Student: The surface in question belongs to ribosomal RNA large subunit methyltransferase H, a bacterial enzyme that methylates ribosomal RNA, and the binder covering it is a nanobody. Both chains are numbered sequentially from their first residue, not by an antibody scheme.
Target sequence: MRIKIIVVGKTKERYLFQGEQEFLERLKPFAQVEIVVLKDEAITKSIPGEKVMKKEGERILRALRKDDFVIALDREGEMLSSEGIAAFLEKRKNTGESNLVFIIGGALGLSPEVLEKANFQLSLSSLTFTHQMTRLILLEQIYRVFSILAGTEYHK
Starting nanobody: QVQLVESGGGLVQAGDSLRLSCAASGRALNAARMGWFRQAPGKERERVASIGLIDGKIDYADSVKGRFTISRDNAKRTLYLQMNTLKPEDTAVYYCAARRTRRQTYWGQGTQVTVSS

In silico complex, binder last:
Amino acid sequence: MRIKIIVVGKTKERYLFQGEQEFLERLKPFAQVEIVVLKDEAITKSIPGEKVMKKEGERILRALRKDDFVIALDREGEMLSSEGIAAFLEKRKNTGESNLVFIIGGALGLSPEVLEKANFQLSLSSLTFTHQMTRLILLEQIYRVFSILAGTEYHK
Amino acid sequence: QVQLVESGGGLVQAGDSLRLSCAASGRALNAARMGWFRQAPGKERERVASIGLIDGKIDYADSVKGRFTISRDNAKRTLYLQMNTLKPEDTAVYYCAARRTRRQTYWGQGTQVTVSS
């Protein structure tokens, strides 16, 4: 199974980067997981945030392939249980539909154009997280999903 | 633009069955949940049944449990409501709904179901 995670801007905090690397390592036996880091836009008082999101969104859209199943992370998206996500991934594996793309926006979130393009909009929580914390949480959740599918002790 | 089209409504006798269909197109194809709602004359619209299109989770209103069955044909992009043991109280306009996000819901035009005693 091939999973691409498109993110905007580099991870800046060491502890977050170390956490990302830990879960990427744990995921190697289960899937090809690639993080694609796209350039962010500078956030200033003089530039409308919607222009920042639009430029970041254009970069995201150019990175998508026609056959990708695209899951955009957004606080207004639907929530799923870990078991619900596991069932979804298992179904895709069994049908040979193995290309998944997760999208995490920059600090200001995703443009409407990216959200419209997505096949599914996912919320990880009703809480609000920074976009960089969201990356770590997503990686942990992907690992948890594979632990459910493999029947290991990680998910209780 | 119409993205959900209901069919299968009609006039039937108490105790009869009907099967409603809802064909989805456009933005409704990427819905996270789909469902059936109904509105009787002079009443508020109420949820009848819903299904999560990713997780398969199904919910029914208490008034229809055991009599109605929601299902989806993924290949045809069609939502169904099998309505058995119909009662006069089931008389309503039935609406198909597709929820893409918590704030984006698309509605069909509705199909009339009338159950005579």
What does the covered surface offer a binder?

Tutor: It offers two kinds of chemistry side by side. One part is greasy: Leu80 in a loop, Phe88 on a helix, and Phe69 and Phe120 on strands. Around it lie charged and polar groups: Glu76 and Glu78 in a loop with Arg75, Gly77 and Met79, then Glu116 and Lys117 at a helix end, followed by Ala118, Asn119 and Gln121. The exposed backbone matters too, since side chains can hydrogen-bond to it. Every structure and every gain, loss or tie discussed here is a computational estimate, not a measurement.

Student: The starting design is the first incumbent. What happens with Ala32→His + Arg100→Lys, one substitution in CDR1 and one in CDR3?

Tutor: The pair is computed to be unfavorable, so the incumbent stays. In it, Ala32 rests against the target's Glu78 and Phe120, while Arg100 hydrogen-bonds to the backbone of Leu115, Glu116 and Ala118 and forms a salt bridge with Glu116. The model finds no dependable placement for either new side chain. Histidine's extra bulk may crowd the spot alanine fills, but the pair cannot show which substitution does the harm.

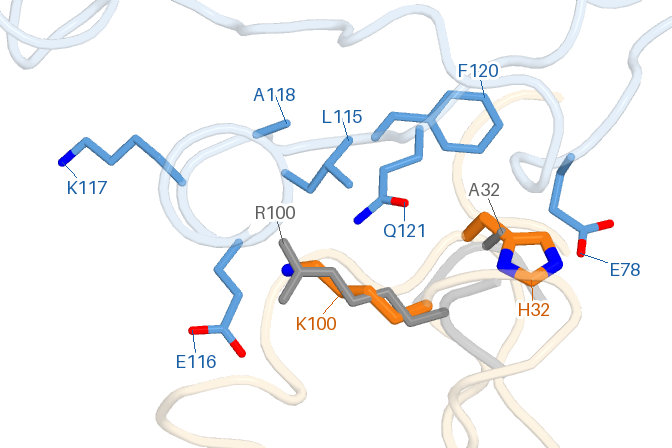
Close-up of Ala32→His + Arg100→Lys near target residues Glu78, Leu115, Glu116 and Phe120, with old side chains gray, new ones orange and the target's residues blue. The close-ups each come from a single predicted structure, whose polar contacts are dashed; a bond that most other predictions lack is treated as absent in the text.

Student: Next comes Arg102→Tyr + Arg103→Gln, both in CDR3. Does the loop tolerate losing two positive charges?

Tutor: This design underperforms the incumbent in silico, and neither substitution is kept. Arg102 hydrogen-bonds to the backbone of Arg75 and Gly77, pairs backbone to backbone with Glu76, and touches Met79. Arg103 forms a salt bridge with Glu76. Neither replacement gets a trustworthy position. Losing positive charge beside Glu76 is a likely cost, though the two effects remain tangled.

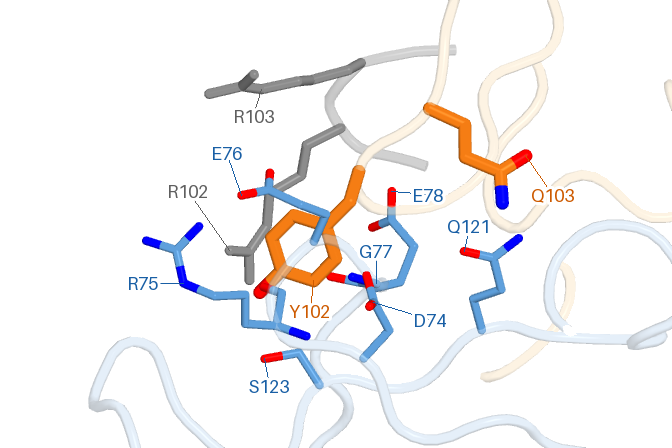
Close-up of Arg102→Tyr + Arg103→Gln, laid onto the earlier design's pose, with target residues Arg75, Glu76 and Gly77.

Student: What about a single CDR3 substitution, Thr101→Glu?

Tutor: It is computed to be unfavorable, and Thr101 remains. That threonine lies against Gln121 of the target; the glutamate has no reliable modelled contacts to compare. One plausible reason is charge: the new acid joins a neighborhood that already holds the target's Glu76 and Glu78.

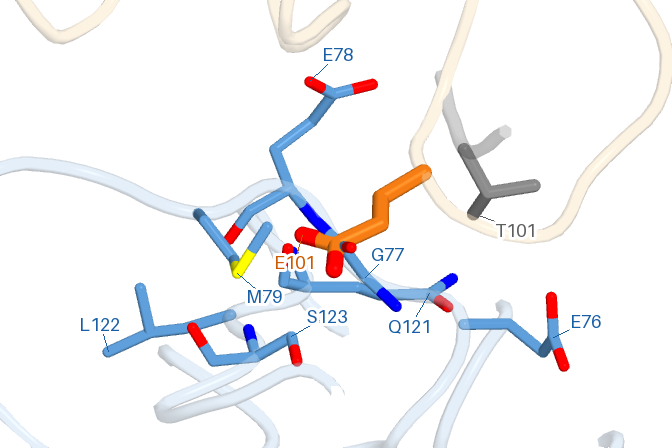
Close-up of Thr101→Glu, laid onto the earlier design's pose, with target residues Glu76, Glu78 and Gln121.

Student: And Asn30→Lys, in CDR1?

Tutor: This one outperforms the incumbent in silico, so Lys30 is carried forward. Asn30 only rests against the target's Asn119. Lys30 instead hydrogen-bonds through its side chain to the backbone of Glu116 and Lys117. The longer side chain probably helps it reach those groups, and because the substitution stands alone, the predicted gain belongs to it.

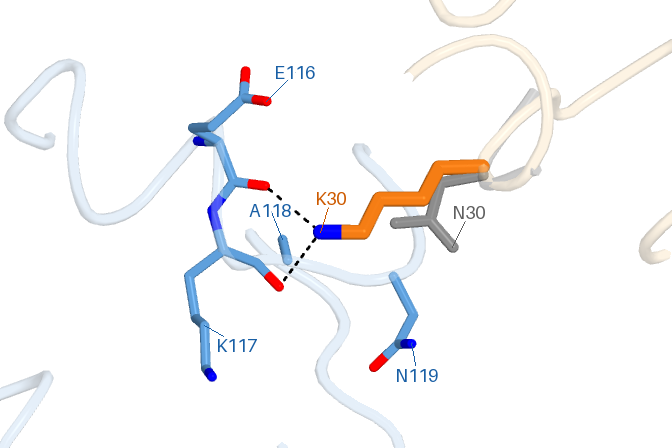
Close-up of Asn30→Lys with target residues Glu116, Lys117 and Asn119.

Student: With Lys30 in place, how does Asp55→His + Arg103→His fare? That puts a histidine in CDR2 and another in CDR3.

Tutor: It is computed to be strongly unfavorable, and both original residues stay. Asp55 sits against Leu80 and Gly84 of the target, and Arg103 holds its salt bridge with Glu76. Neither histidine is placed with any certainty. Histidine is usually mostly neutral, so a weakened attraction to Glu76 may contribute, but the share owed to each position is unknown.

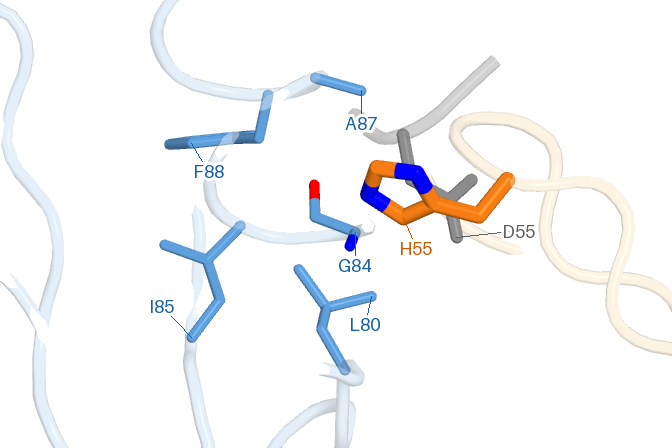
Close-up of Asp55→His with target residues Leu80, Gly84 and Phe88.

Student: Now Ala32→Pro + Ile54→Leu, which changes CDR1 and CDR2 with nonpolar residues throughout.

Tutor: The predicted loss is large, and the incumbent is unchanged. Ala32 touches Glu78 and Phe120, while Ile54 lies against the greasy trio of Leu80, Phe88 and Phe120. The modelled positions of Pro32 and Leu54 are too uncertain to read. Proline is larger than alanine, which could matter in a snug spot, yet this design cannot separate that from the change at position 54.

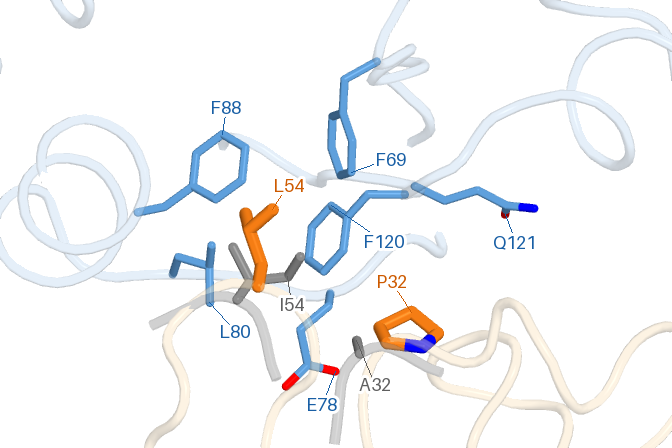
Close-up of Ala32→Pro + Ile54→Leu with target residues Glu78, Leu80, Phe88 and Phe120.

Student: Then consider Ala32→Leu by itself. Could a larger greasy side chain make more of Phe120?

Tutor: It is computed to be strongly unfavorable, so alanine stays. The small Ala32 keeps its contacts with Glu78 and Phe120, whereas Leu32 has no settled position in the model. Since nothing else changes, the predicted penalty can be assigned to this substitution. Excess size is the simplest inference.

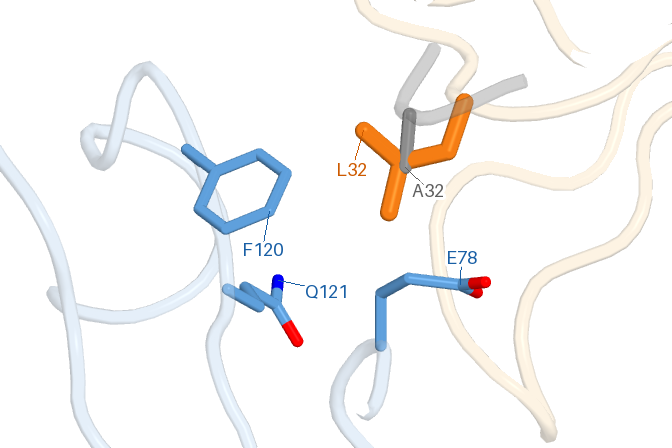
Close-up of Ala32→Leu with target residues Glu78, Phe120 and Gln121.

Student: What of Thr101→Asn + Arg103→Lys, in CDR3?

Tutor: The pair outperforms the incumbent in silico, and both substitutions are carried forward. Thr101 merely touches Gln121, while Asn101 hydrogen-bonds to it. Lys103 keeps both the contact and the salt bridge that Arg103 makes with Glu76. Elsewhere, the binder's Arg33 gains a contact with Glu78, but Arg100 loses its salt bridge with Glu116. Asparagine's polar side chain suits Gln121, a likely part of the gain, though the pair doesn't prove it.

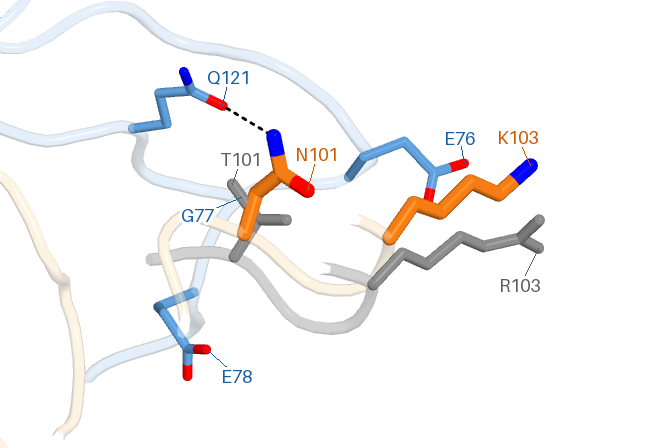
Close-up of Thr101→Asn + Arg103→Lys with target residues Glu76, Glu78 and Gln121.

Student: Ala32→Leu comes up again, now in a binder that carries Lys30, Asn101 and Lys103. Does the new background change the answer?

Tutor: No, it is again computed to be strongly unfavorable, and Ala32 stays. The alanine still rests against Glu78 and Phe120, and the leucine still lacks a dependable placement. The same result in two backgrounds fits the idea that this position has little room for a bigger side chain.

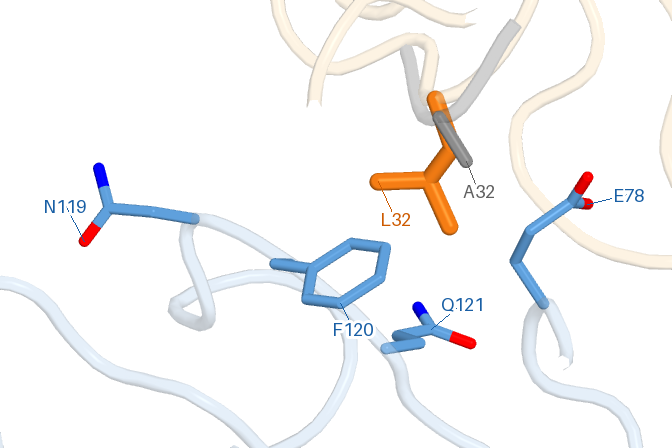
Close-up of Ala32→Leu in the newer background with target residues Glu78, Asn119 and Phe120.

Student: In CDR2, Asp55→Glu keeps the charge but lengthens the side chain. What follows?

Tutor: The substitution is computed to be neutral, so the incumbent keeps Asp55. Both acids rest against Leu80 and Gly84 of the target. Ile54 next door loses its contact with Leu80, without a clear overall cost. The shared negative charge may explain why the two are nearly interchangeable.

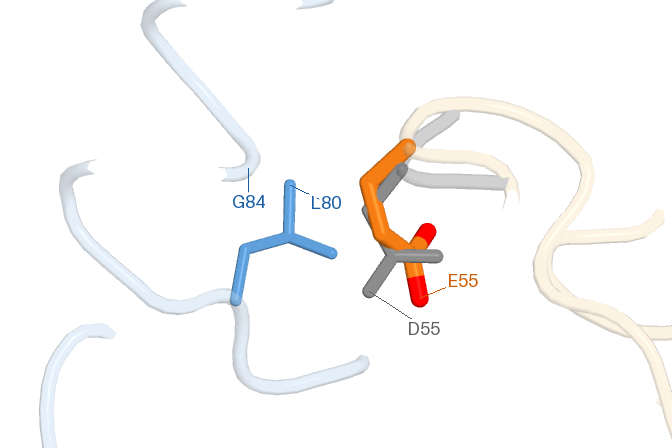
Close-up of Asp55→Glu with target residues Leu80 and Gly84.

Student: Arg100→Gln, in CDR3, is a test of that arginine alone. How does it turn out?

Tutor: It underperforms in silico by a wide margin, and Arg100 stays. The arginine's side chain hydrogen-bonds to the backbone of Leu115, Glu116 and Ala118. Gln100 only grazes Leu115, Glu116 and Gln121, with none of those hydrogen bonds. Glutamine is shorter and uncharged, so it probably cannot replace arginine's hold here.

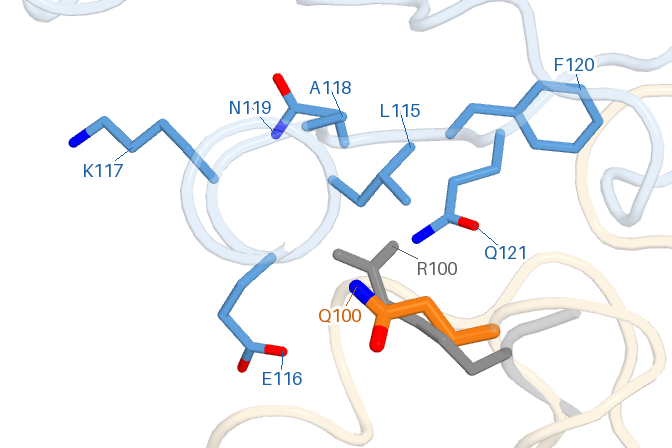
Close-up of Arg100→Gln with target residues Leu115, Glu116, Ala118 and Gln121.

Student: Back to CDR2 for Asp55→Val, which trades the acid for a greasy side chain. Better or worse?

Tutor: It is computed to be unfavorable, and Asp55 stays. Valine keeps the contact with Leu80, swaps Gly84 for Ala87 and Phe88, and the backbone of the binder's Leu53 gains a hydrogen bond to Lys91. Against that, Arg33 loses Glu78 and Ile54 loses Leu80. These contacts don't settle the matter, although losing the negative charge is a possible cause.

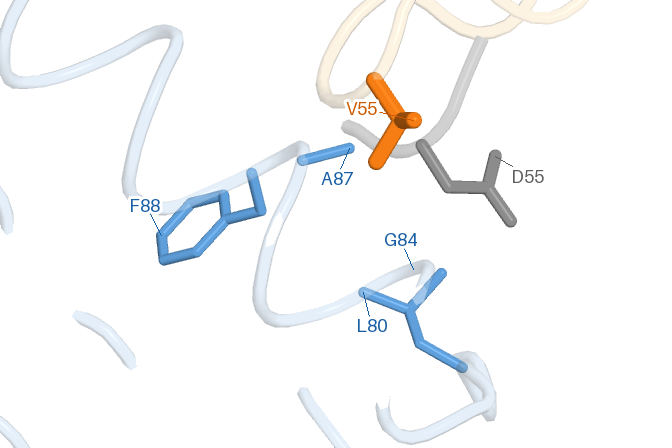
Close-up of Asp55→Val with target residues Leu80, Gly84, Ala87 and Phe88.

Student: How about Leu53→Arg + Arg102→Gln, which adds a positive charge in CDR2 and removes one in CDR3?

Tutor: Together they are computed to be favorable, and both join the incumbent. Leu53 has no steady contact with the target, whereas Arg53 hydrogen-bonds to the backbone of Asn119. Arg102, in the current background, hydrogen-bonds to the backbone of Arg75; Gln102 does so to Arg75 and Gly77. Both also touch Glu76 and pair with it backbone to backbone. Polar side chains suit exposed backbone, so either substitution could be helping, and their shares are unresolved.

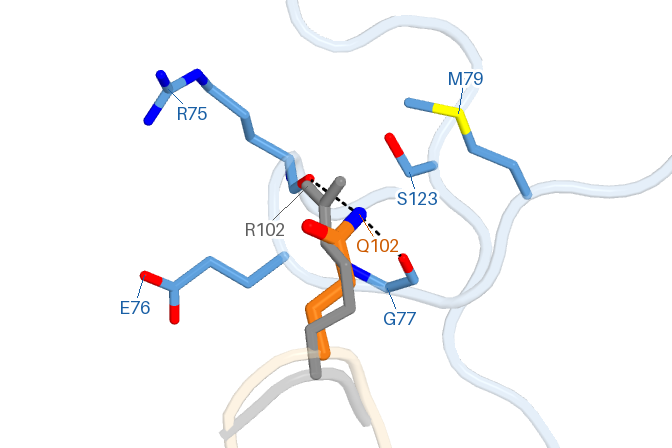
Close-up of Arg102→Gln with target residues Arg75, Glu76 and Gly77.

Student: What does Arg99→Gly do, again in CDR3?

Tutor: The predicted loss is large, so Arg99 stays. This arginine forms a salt bridge with the target's Glu78. Glycine has no side chain to offer in its place, and its modelled position is unreliable anyway. The missing charge pair is the likeliest reason, and no second substitution clouds the comparison.

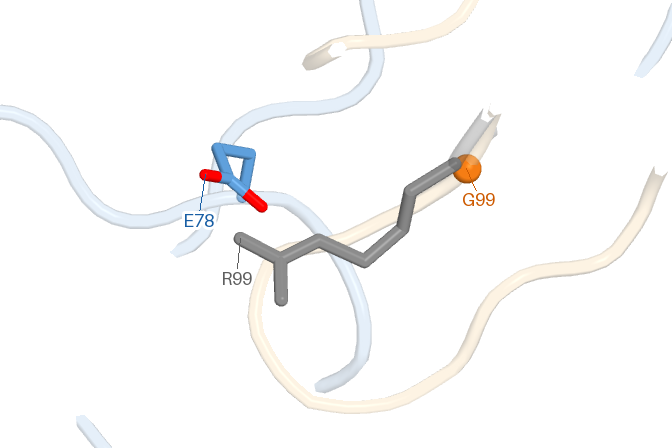
Close-up of Arg99→Gly, laid onto the earlier design's pose, with target residue Glu78.

Student: Arg99→Asn + Arg100→His changes two neighboring arginines at once. Can polar residues stand in for them?

Tutor: Not according to the model: the design is computed to be strongly unfavorable, and both arginines remain. Arg99 pairs with Glu78, and Arg100 hydrogen-bonds to the backbone of Leu115, Glu116 and Ala118. Neither replacement has a position worth interpreting. Asparagine cannot form the salt bridge, a likely part of the loss, but the two changes aren't separable here.

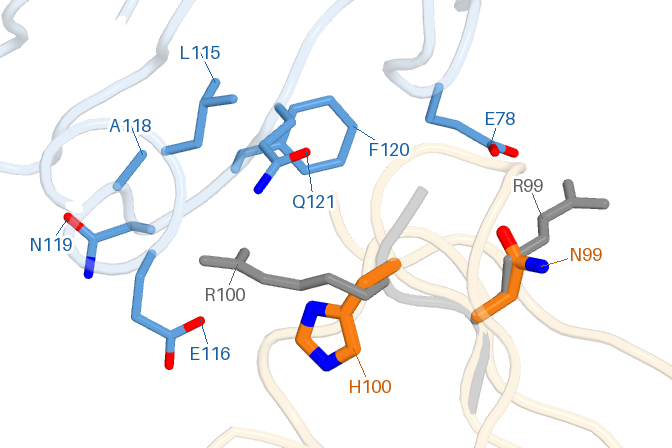
Close-up of Arg99→Asn + Arg100→His, laid onto the earlier design's pose, with target residues Glu78, Leu115, Glu116 and Ala118.

Student: And Ala32→Tyr + Gln102→Val, spanning CDR1 and CDR3?

Tutor: It falls far below the incumbent in silico, and neither substitution is adopted. Ala32 touches Glu78 and Phe120; Gln102 hydrogen-bonds to the backbone of Arg75 and Gly77. The model places neither new residue convincingly. Valine's side chain cannot hydrogen-bond and tyrosine is much larger than alanine, so either could contribute.

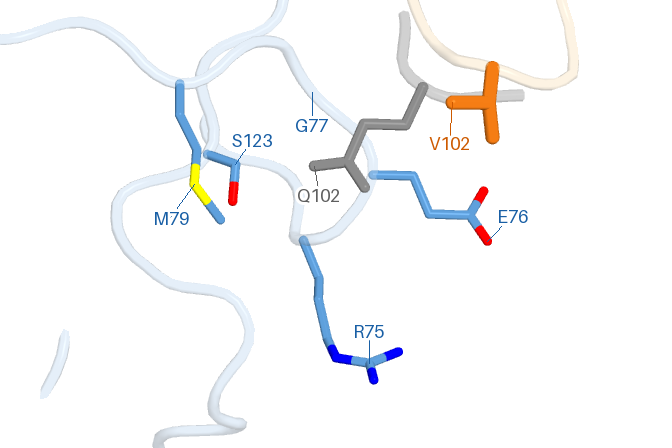
Close-up of Gln102→Val, laid onto the earlier design's pose, with target residues Arg75, Glu76 and Gly77.

Student: Next, Arg33→Leu + Arg99→Asn, with one arginine replaced in CDR1 and one in CDR3.

Tutor: This design is computed to be strongly unfavorable, so the incumbent holds. Arg33 only skims Glu78, while Arg99 forms a salt bridge with that same glutamate. Neither replacement has a clear modelled position. Removing positive charge near Glu78 is a reasonable explanation, but the cost of changing Arg33 alone stays unknown.

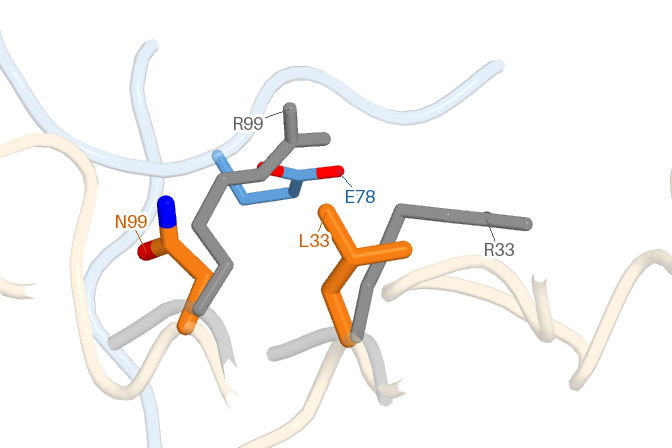
Close-up of Arg33→Leu + Arg99→Asn, laid onto the earlier design's pose, with target residue Glu78.

Student: Arg33→Lys + Ile54→Val is a gentler pair, in CDR1 and CDR2. Does it matter?

Tutor: It does: the pair underperforms the incumbent in silico, and both original residues stay. Yet the contacts look the same. Lys33 grazes Glu78 as Arg33 does, and Val54 still rests against Leu80, Phe88 and Phe120. The listed contacts therefore don't explain the loss, nor do they say which substitution causes it.

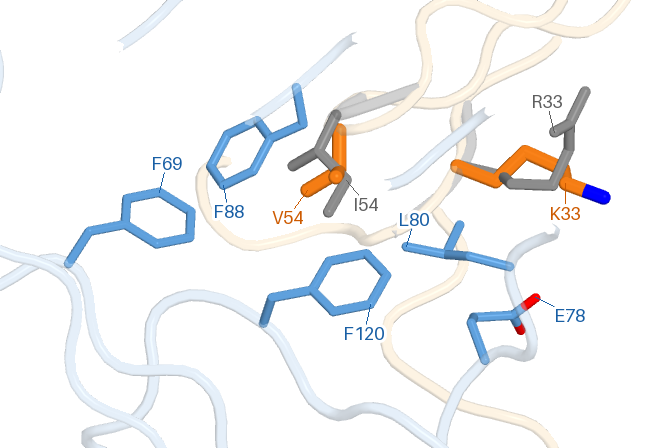
Close-up of Arg33→Lys + Ile54→Val with target residues Glu78, Leu80, Phe88 and Phe120.

Student: No further designs follow. Which one stands as the best overall?

Tutor: It is the incumbent carrying Asn30→Lys, Leu53→Arg, Thr101→Asn, Arg102→Gln and Arg103→Lys. It is computed to be far more favorable than the starting design, with moderate confidence in its predicted interface. Whether it binds in reality is unknown.
Final nanobody: QVQLVESGGGLVQAGDSLRLSCAASGRALKAARMGWFRQAPGKERERVASIGRIDGKIDYADSVKGRFTISRDNAKRTLYLQMNTLKPEDTAVYYCAARRNQKQTYWGQGTQVTVSS

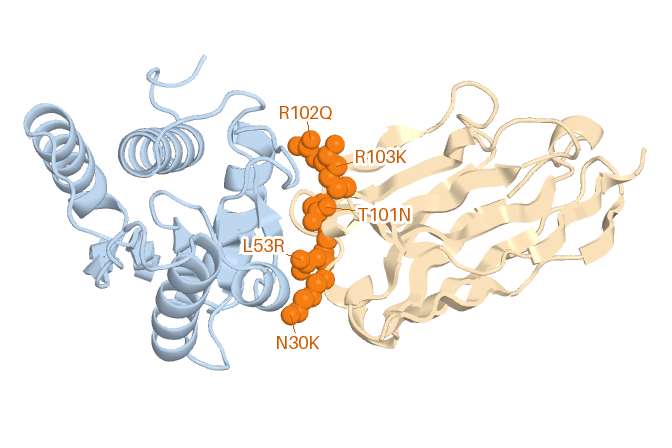
The whole final complex, with the target pale blue, the binder pale orange and the side chains that differ from the start shown as orange spheres.

Student: So what does this target want from a binder?

Tutor: The predictions favor positive charge facing the target's glutamates. Arg99 opposite Glu78 is the clearest case, since glycine alone is very costly there and both designs with asparagine also fail. At 103, lysine keeps the attraction to Glu76; glutamine and histidine appear only in losing pairs. Arg27, never varied, is modelled in a salt bridge with Glu116.

They also favor long or polar side chains that reach exposed backbone. Arg100 should stay: glutamine alone loses badly, while lysine and histidine are tested only alongside other changes. Lys30 earns its place by itself. Arg53 and Gln102 arrive together, so their credit is shared, as it is for Asn101 and Lys103. At 101, a polar neutral residue looks suitable and glutamate doesn't.

Near the greasy patch, position 32 calls for something small. Leucine fails twice on its own, and the designs with histidine, proline or tyrosine all lose too. Ile54 suits Leu80, Phe88 and Phe120, but its alternatives are never isolated. Position 55 favors an acid, with aspartate and glutamate about equal and valine worse. Arg33 is best left alone for now, though its own contribution is unproven. Above all, the predictions advise against bulk at 32, lost positive charge at 99 and a shorter, neutral side chain at 100.